The target is a nucleotidyltransferase domain-containing protein from Beutenbergiaceae, possibly a single domain of it: MEGDLLRIGRHRATLAEVEETFVYRAPFVHERKVLWEAFSVYRSLIGRYLPSVRYWINGGFATHKAWAPPDDIDVCVIAPPADYEAAGPVLFDLFTDTGPPRVQPMSGLVDAFPMPGGLKEDGAYWYDLWSQVRGADGNRDYSRSKGFLEVMPDEHQ

The starting binder is a nanobody (VHH), numbered sequentially along its chain, as is the target: QVKLEESGGGLVQAGRSLRLSCAASEHFFSSLPVGWFRQAPGKERESVAVIRWLIGYTSYADSVKGRFTISRDNAKKTLYLQMNSLKPEDTAVYYCAARGPRGSEFDSWGQGTQVTVSS

Modelled complex:
Amino acid sequence: MEGDLLRIGRHRATLAEVEETFVYRAPFVHERKVLWEAFSVYRSLIGRYLPSVRYWINGGFATHKAWAPPDDIDVCVIAPPADYEAAGPVLFDLFTDTGPPRVQPMSGLVDAFPMPGGLKEDGAYWYDLWSQVRGADGNRDYSRSKGFLEVMPDEHQ
Amino acid sequence: QVKLEESGGGLVQAGRSLRLSCAASEHFFSSLPVGWFRQAPGKERESVAVIRWLIGYTSYADSVKGRFTISRDNAKKTLYLQMNSLKPEDTAVYYCAARGPRGSEFDSWGQGTQVTVSS
């Protein structure tokens, strides 16, 4: 962490490491715990249809900002294109519809975007987008860059 | 940046059909939304139809449901809008749009194609 932001880069962490750092060792523990539990249920739902799924985590949840609790947890849901094709329309409610109106999974607690695994251009787009820093007014701060999280399997599970 | 070019507009009699095409200079990212918008004279631009290719999701404005169909041809890098049972109130400039490199909602746009529906 540099200040309240991750350094630029894709930071690999287990679910346990993410929970420790961004729930229990971050401001607004109670609010963050609710988001983490929502993400846990979300991962169970996704796993029913996308067996090889991986996750990137970003947004206010992936910071230690002290001004306000994060409203949601931002995730990219990474799976092979073939798995997305096989799952079909059962996935419709498990991803954010940017609208209007904007609709997010888990009663708005999870902000989820699909990403095809193995397509470098799609990965580069999200890497660049999620390295951007935005101020409270929603405008990009071009003087700064930040990191985000890549979820890794637990060693003992 | 993807460049978008619409075609297929024109003057058409009410009750008839028209098919719009949107050609892209580069392939669309499969994880990002792409869609059709329209702007009638004196009105705000409105969403007509949006597709999210990776999950196969489509959405339509209430005013066009059952009459318009969005589709794609990945090999041709082309997005289509089939407009059936056209009404005079469908008269507008139609735009193709995609989410661009800045990450804003629909920040890459075509120049538009005029559709005019006569009684």

Every structure and every effect on binding described here is computed rather than measured.

## Design 1: H27Y, S31Y, G56F

The swaps H27Y and S31Y in CDR1, with G56F in CDR2, rank far worse than the starting nanobody, our first reference. In that reference, binder Ser31 hydrogen-bonds to Asp122 and Trp126 on a target helix, while His27 only grazes target Glu121 and Gly56 only grazes target Phe92. The variant cannot be placed reliably on the target. Crowding is plausible, since each swap installs a larger, aromatic side chain, but we cannot tell which matters most. The start remains the reference.

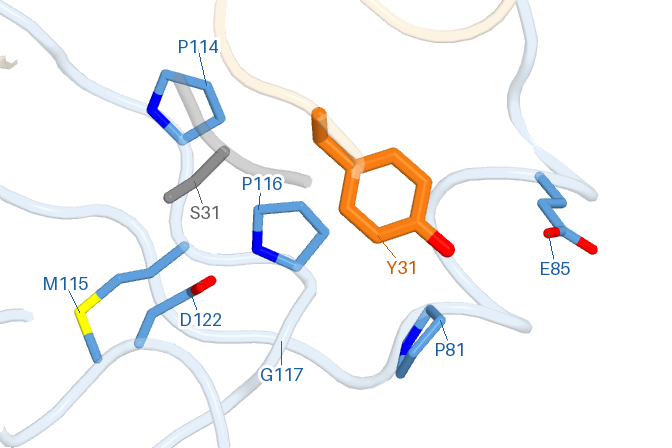
S31Y near target Pro114, Met115, Pro116 and Asp122, with the old side chain in gray, the new one in orange and target residues in blue. Throughout, dashed lines are the polar contacts of just the one model drawn; the text counts only contacts that most of the models share.

## Design 2: H27G, F29L

Together, H27G and F29L in CDR1 are predicted to boost binding. Binder Leu29 lies against target Glu121, Asp122 and Tyr125, just as Phe29 does, so an aromatic ring appears unnecessary here. Position 27 stays at the fringe of target Glu121. The contacts at these positions do not explain the gain, and neither swap can be credited alone. Both carry forward into the new reference.

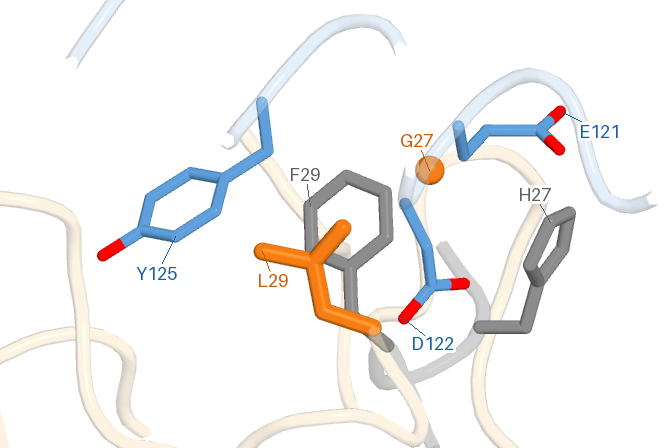
F29L and H27G beside target Glu121, Asp122 and Tyr125.

## Design 3: S31N, L54F, Y57P

With S31N in CDR1 and L54F and Y57P in CDR2, predicted binding is sharply reduced. In the reference, binder Ser31 hydrogen-bonds to target Asp122, Trp126 and the backbone of Pro114. Binder Leu54 nestles against target Tyr84 and the strand from Pro114 to Pro116, and Tyr57 covers target Pro89 and Phe92.

No dependable binding mode emerges for the variant. Asparagine and phenylalanine may be too large for their sites, and proline may distort the backbone. Design 2 remains the reference.

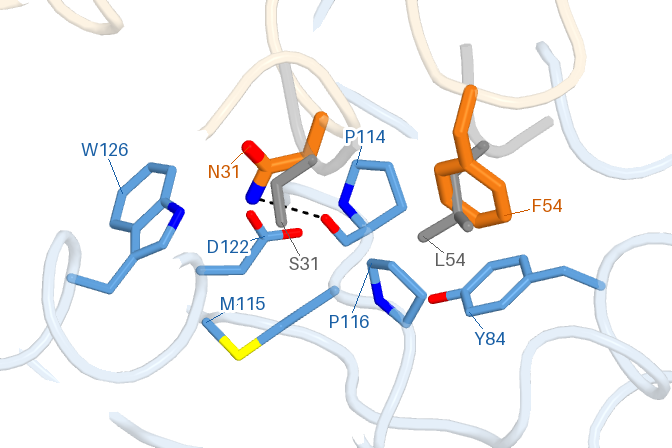
S31N and L54F with target Tyr84, Pro114, Met115, Pro116, Asp122 and Trp126.

## Design 4: G27H, L29I, P33T

The CDR1 swaps G27H, L29I and P33T give a design that is superior by the score. The restored binder His27 now rests against target Glu121. Ile29 gives up the contacts of Leu29, and binder Phe28 takes over at target Asp122 and Tyr125. Binder Ser31 also gains contact with Tyr125, while Ser30 loses a backbone hydrogen bond to Asp122.

Neither proline nor threonine at position 33 touches the target consistently. The loop seems to settle differently, which shows why you should inspect a swap's neighbors too. All three swaps carry forward as a group in the new reference.

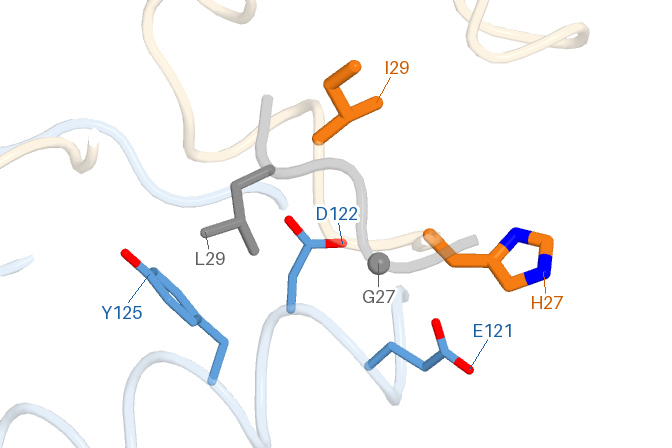
L29I and G27H near target Glu121, Asp122 and Tyr125.

## Design 5: R102M

Carrying only R102M in CDR3, this design is predicted to bind more tightly. Binder Arg102 lies against target Phe113 and Leu129, but its positive charge sits close to that of target Arg134. Met102 keeps the nonpolar contacts and adds target Trp126 and Trp130.

Because the swap stands alone, it earns the credit. The likely reason is that a flexible, uncharged side chain suits this hydrophobic patch and removes the repulsion. Design 5 becomes the reference.

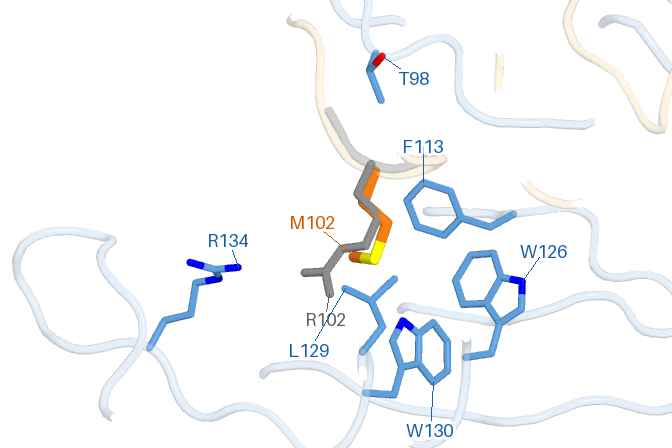
R102M among target Phe113, Trp126, Leu129, Trp130 and Arg134.

## Design 6: R52Y, P101M

Pairing R52Y in CDR2 with P101M in CDR3 is predicted to diminish binding greatly. In the reference, binder Arg52 hydrogen-bonds to the backbone of target Thr96, and Pro101 sits against target Tyr125 and Trp126.

The variant docks differently, with Tyr52 on target Leu129 and Trp130 and Met101 on target Tyr84 and Pro116. These contacts look chemically reasonable, but they come with the loss of the original arrangement. Neither swap is kept.

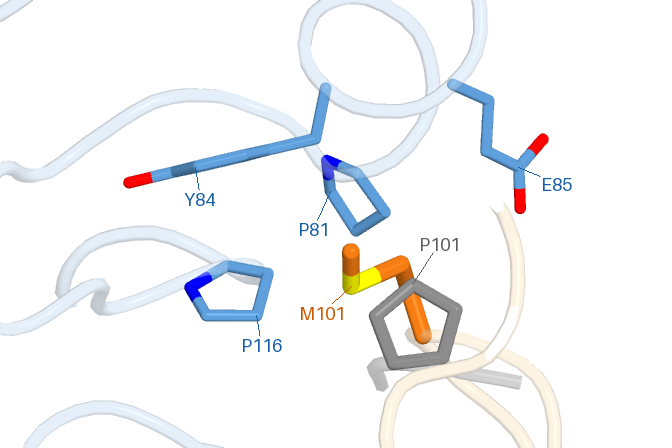
P101M with target Pro81, Tyr84, Glu85 and Pro116, the earlier binder superimposed on this design's pose.

## Design 7: T33N, R52N, M102R

The combination of T33N, R52N and M102R, one in each CDR, ranks far worse. The model finds no convincing complex. M102R undoes the gain of Design 5 by trading the methionine on the target's hydrophobic patch for a charged residue. Binder Asn52 may also be too short to reach target Thr96, while the effect at position 33, which has no lasting contact in the reference, is unclear. Design 5 stays the reference.

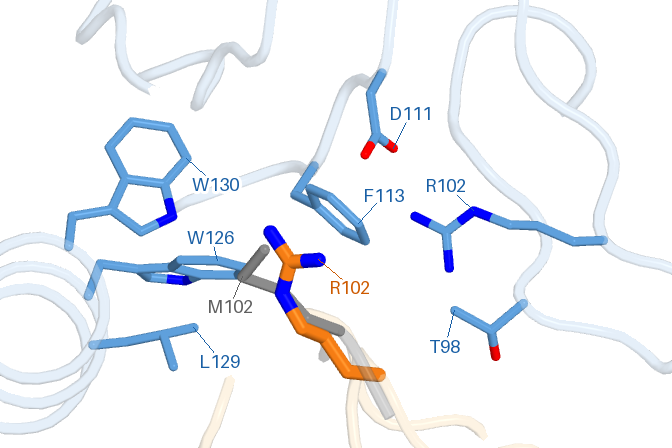
M102R with target Thr98, Phe113, Trp126, Leu129 and Trp130.

## Design 8: F28P, S31T, G103T

After F28P and S31T in CDR1 and G103T in CDR3, predicted binding is essentially unchanged. Binder Pro28 touches target Glu121 and Asp122, and His27 shifts from Glu121 to the Tyr125 that Phe28 has left. Binder Thr31 stays against target Tyr125 and Trp126 without serine's hydrogen bonds. Thr103 keeps glycine's hydrogen bond to target Thr98, as a bond made through the binder's backbone can.

Elsewhere, binder Arg52 gains target Asp97, while Leu32 loses target Tyr125 and Leu54 loses target Pro81. Gains and losses may cancel, and the reference stands.

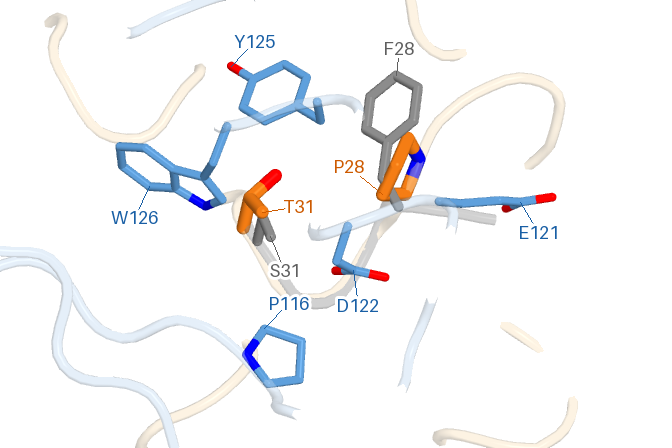
S31T and F28P beside target Pro116, Glu121, Asp122, Tyr125 and Trp126.

## Design 9: R52L, Y57D

With R52L and Y57D in CDR2, the nanobody is predicted to bind much more weakly. Its position on the target becomes uncertain. Leucine's side chain cannot donate the hydrogen bond that binder Arg52 gives to target Thr96, and aspartate offers a charge where Tyr57 offers a ring to target Phe92. Either mismatch could be responsible, and both swaps are dropped.

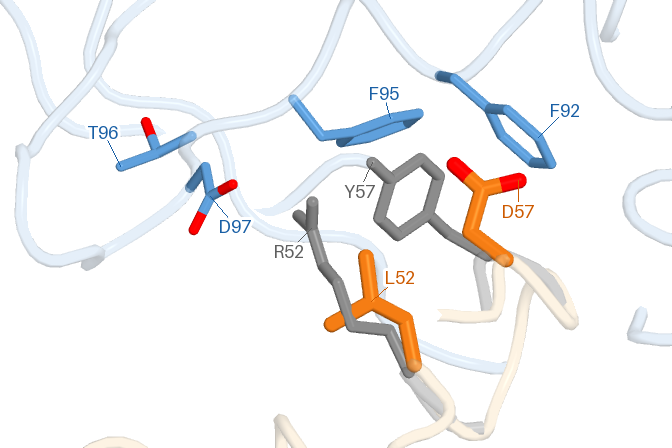
Y57D and R52L laid onto the reference pose, near target Phe92, Phe95, Thr96 and Asp97.

## Design 10: S31I, Y57Q

S31I in CDR1 plus Y57Q in CDR2 is inferior by the score. Binder Ile31 fits against target Pro116, Asp122, Tyr125 and Trp126, but serine's hydrogen bonds are gone. Gln57 still reaches target Phe92, though without an aromatic face.

Binder Ser30 and Arg52 pick up hydrogen bonds to target Asp122 and the Phe95 backbone, respectively, while Leu32 and Leu54 lose contacts as in Design 8. That design loses the same hydrogen bonds at position 31 without a net penalty, so their loss alone is an incomplete explanation. The reference is retained.

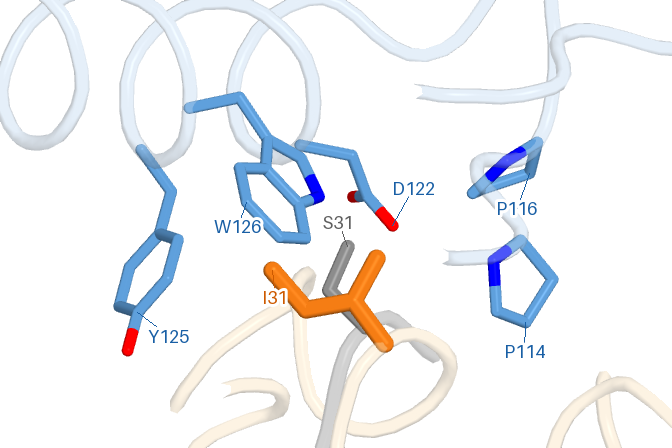
S31I among target Pro114, Pro116, Asp122, Tyr125 and Trp126.

## Design 11: F28Y, I55N, P101Q

Making F28Y, I55N and P101Q across the three CDRs leaves predicted binding heavily reduced. No trustworthy pose is available, so we reason from the reference. There, binder Ile55 lies among target Tyr84, Phe92, Phe95 and Pro114, and Pro101 rests against target Tyr125 and Trp126. Polar amides probably suit these largely nonpolar surfaces poorly. The effect of adding a hydroxyl to binder Phe28, beside target Asp122 and Tyr125, cannot be separated out. None of the swaps is kept.

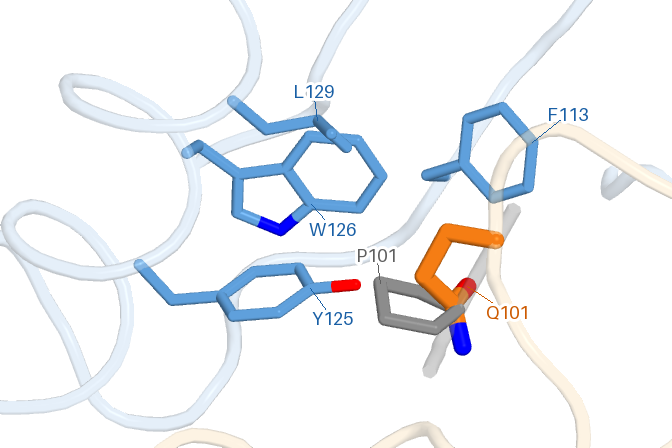
P101Q near target Phe113, Tyr125, Trp126 and Leu129.

## Design 12: M102Y

The lone CDR3 swap M102Y ranks about level with the reference. Binder Tyr102 keeps target Phe113 and Leu129, loses Trp126, and meets Trp130 through a hydrogen bond instead of nonpolar contact. Binder Pro101 gains target Phe113, and Arg52 gains target Asp97. The patch seems to accept more than one large, uncharged side chain. With no clear gain, Met102 stays.

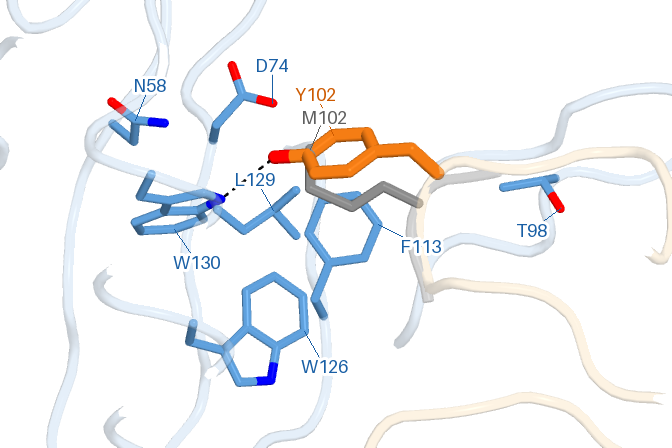
M102Y with target Thr98, Phe113, Trp126, Leu129 and Trp130.

## Design 13: S31T, M102A

Combining S31T in CDR1 with M102A in CDR3 is predicted to diminish binding. Binder Thr31 keeps hydrogen bonding to target Asp122, though not to Trp126. Ala102 reaches only target Phe113, giving up Trp126, Leu129 and Trp130. Binder Phe28 and Ser30 gain contacts with target Glu121 and Asp122, respectively, and Leu54 loses target Pro81.

Since Design 8 carries S31T without a net cost, the uncovered hydrophobic patch is the likelier cause, though this is not isolated. Both swaps are set aside.

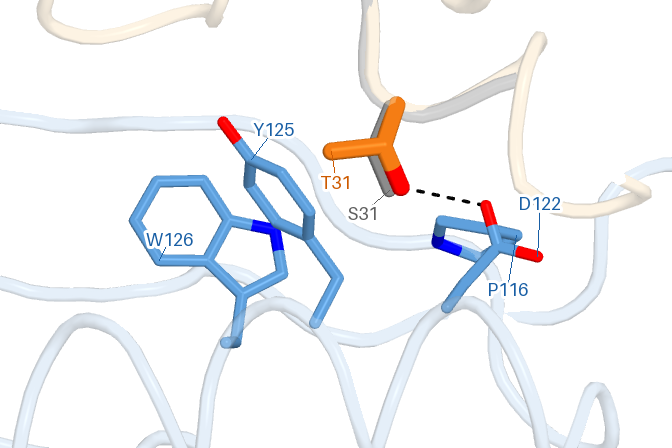
S31T beside target Pro116, Asp122, Tyr125 and Trp126.

## Design 14: P101V

With just P101V in CDR3, the design is predicted to bind more weakly. Binder Val101 touches the same target Tyr125 and Trp126 as proline. Binder Arg99 trades its hydrogen bond to target Thr98 for a salt bridge with Asp97, while Ser30 and Arg52 gain contacts with target Asp122 and Asp97, respectively.

The contacts do not explain the decline. Proline's ring may hold CDR3 in a useful shape, which would also fit the poor ranking of the designs with methionine or glutamine here. Pro101 stays.

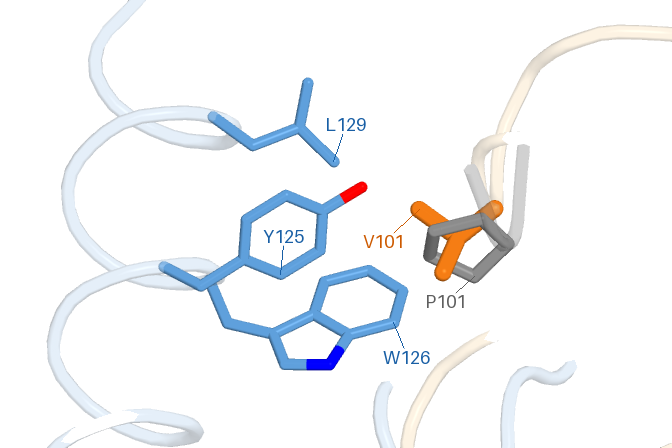
P101V near target Tyr125, Trp126 and Leu129.

## Design 15: R52K

For R52K in CDR2, predicted binding is about the same. Binder Lys52 forms a salt bridge with target Asp97 in place of arginine's hydrogen bond to the Thr96 backbone. A long, positive side chain can apparently engage this target loop either way, consistent with the poor showing of designs carrying tyrosine, asparagine or leucine here. The reference keeps Arg52.

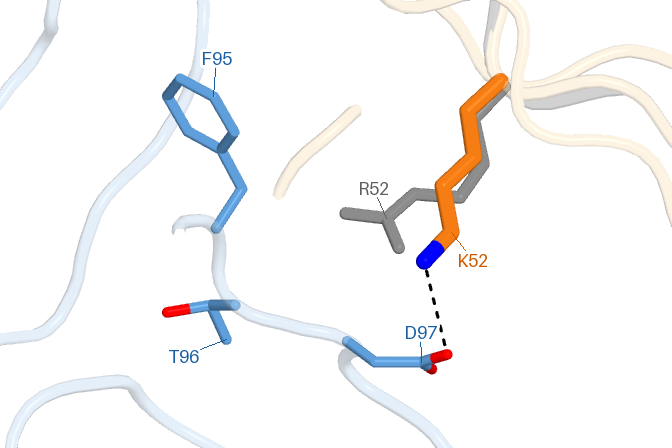
R52K beside target Phe95, Thr96 and Asp97.

## Design 16: L54R, I55L

The adjacent CDR2 swaps L54R and I55L are far inferior by the score. In the reference, binder Leu54 covers target Pro81, Tyr84, Pro114, Met115 and Pro116, while Ile55 meets target Tyr84, Phe92, Phe95 and Pro114. The variant yields no credible docking. Burying arginine's charge on this nonpolar surface is the more obvious suspect, although leucine's different branching could also spoil the fit. Neither swap is adopted.

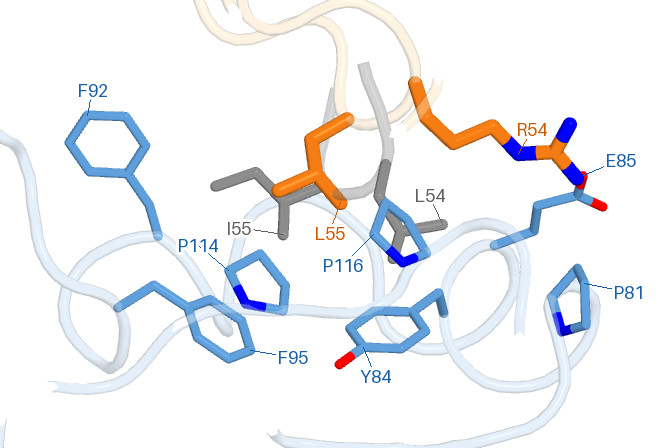
L54R and I55L with target Pro81, Tyr84, Phe92, Phe95, Pro114 and Pro116.

## What this target wants

Design 5 is the best overall. It ranks far better than the start, has a confidently predicted interface, and differs from the start by F29I, P33T and R102M.

Its sequence is: QVKLEESGGGLVQAGRSLRLSCAASEHFISSLTVGWFRQAPGKERESVAVIRWLIGYTSYADSVKGRFTISRDNAKKTLYLQMNSLKPEDTAVYYCAARGPMGSEFDSWGQGTQVTVSS

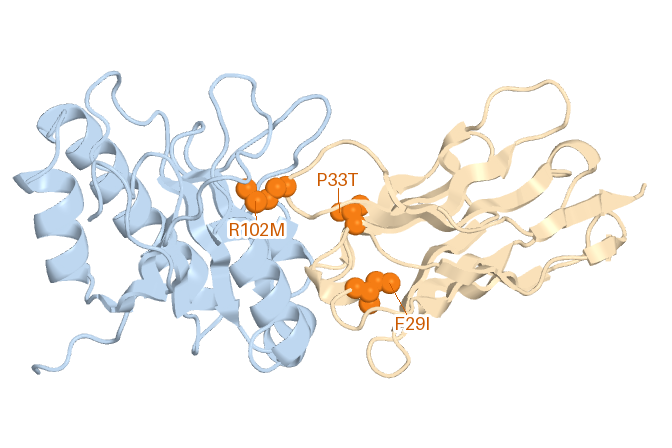
The whole final complex, with the target in pale blue, the binder in pale orange and the side chains that differ from the start as orange spheres.

In CDR3, the predictions favor a large, uncharged side chain at binder position 102, methionine or tyrosine, over the target patch around Phe113, Trp126, Leu129 and Trp130. They also favor proline at 101, against target Tyr125 and Trp126. These are the best-supported preferences, because single swaps test them. Binder Arg99 and the backbone of position 103 add hydrogen bonds to target Thr98.

In CDR2, the predictions favor arginine or lysine at 52, facing target Thr96 and Asp97. They support keeping hydrophobic Leu54 and Ile55 against the target surface around Tyr84, Phe95 and Pro114, and Tyr57 on target Phe92, although these three positions are only changed in combinations.

In CDR1, they favor a small hydroxyl-bearing residue at 31, next to target Asp122 and Trp126. His27, Phe28 and Leu32 cover target Glu121, Asp122 and Tyr125 between them, and this stretch tolerates some rearrangement.

The predictions argue against arginine at binder position 102 and against losing the proline at 101. More tentatively, they warn against a tiny residue at 102, bulk at 31, loss of the positive charge at 52, and polar or charged side chains at 54, 55 and 57.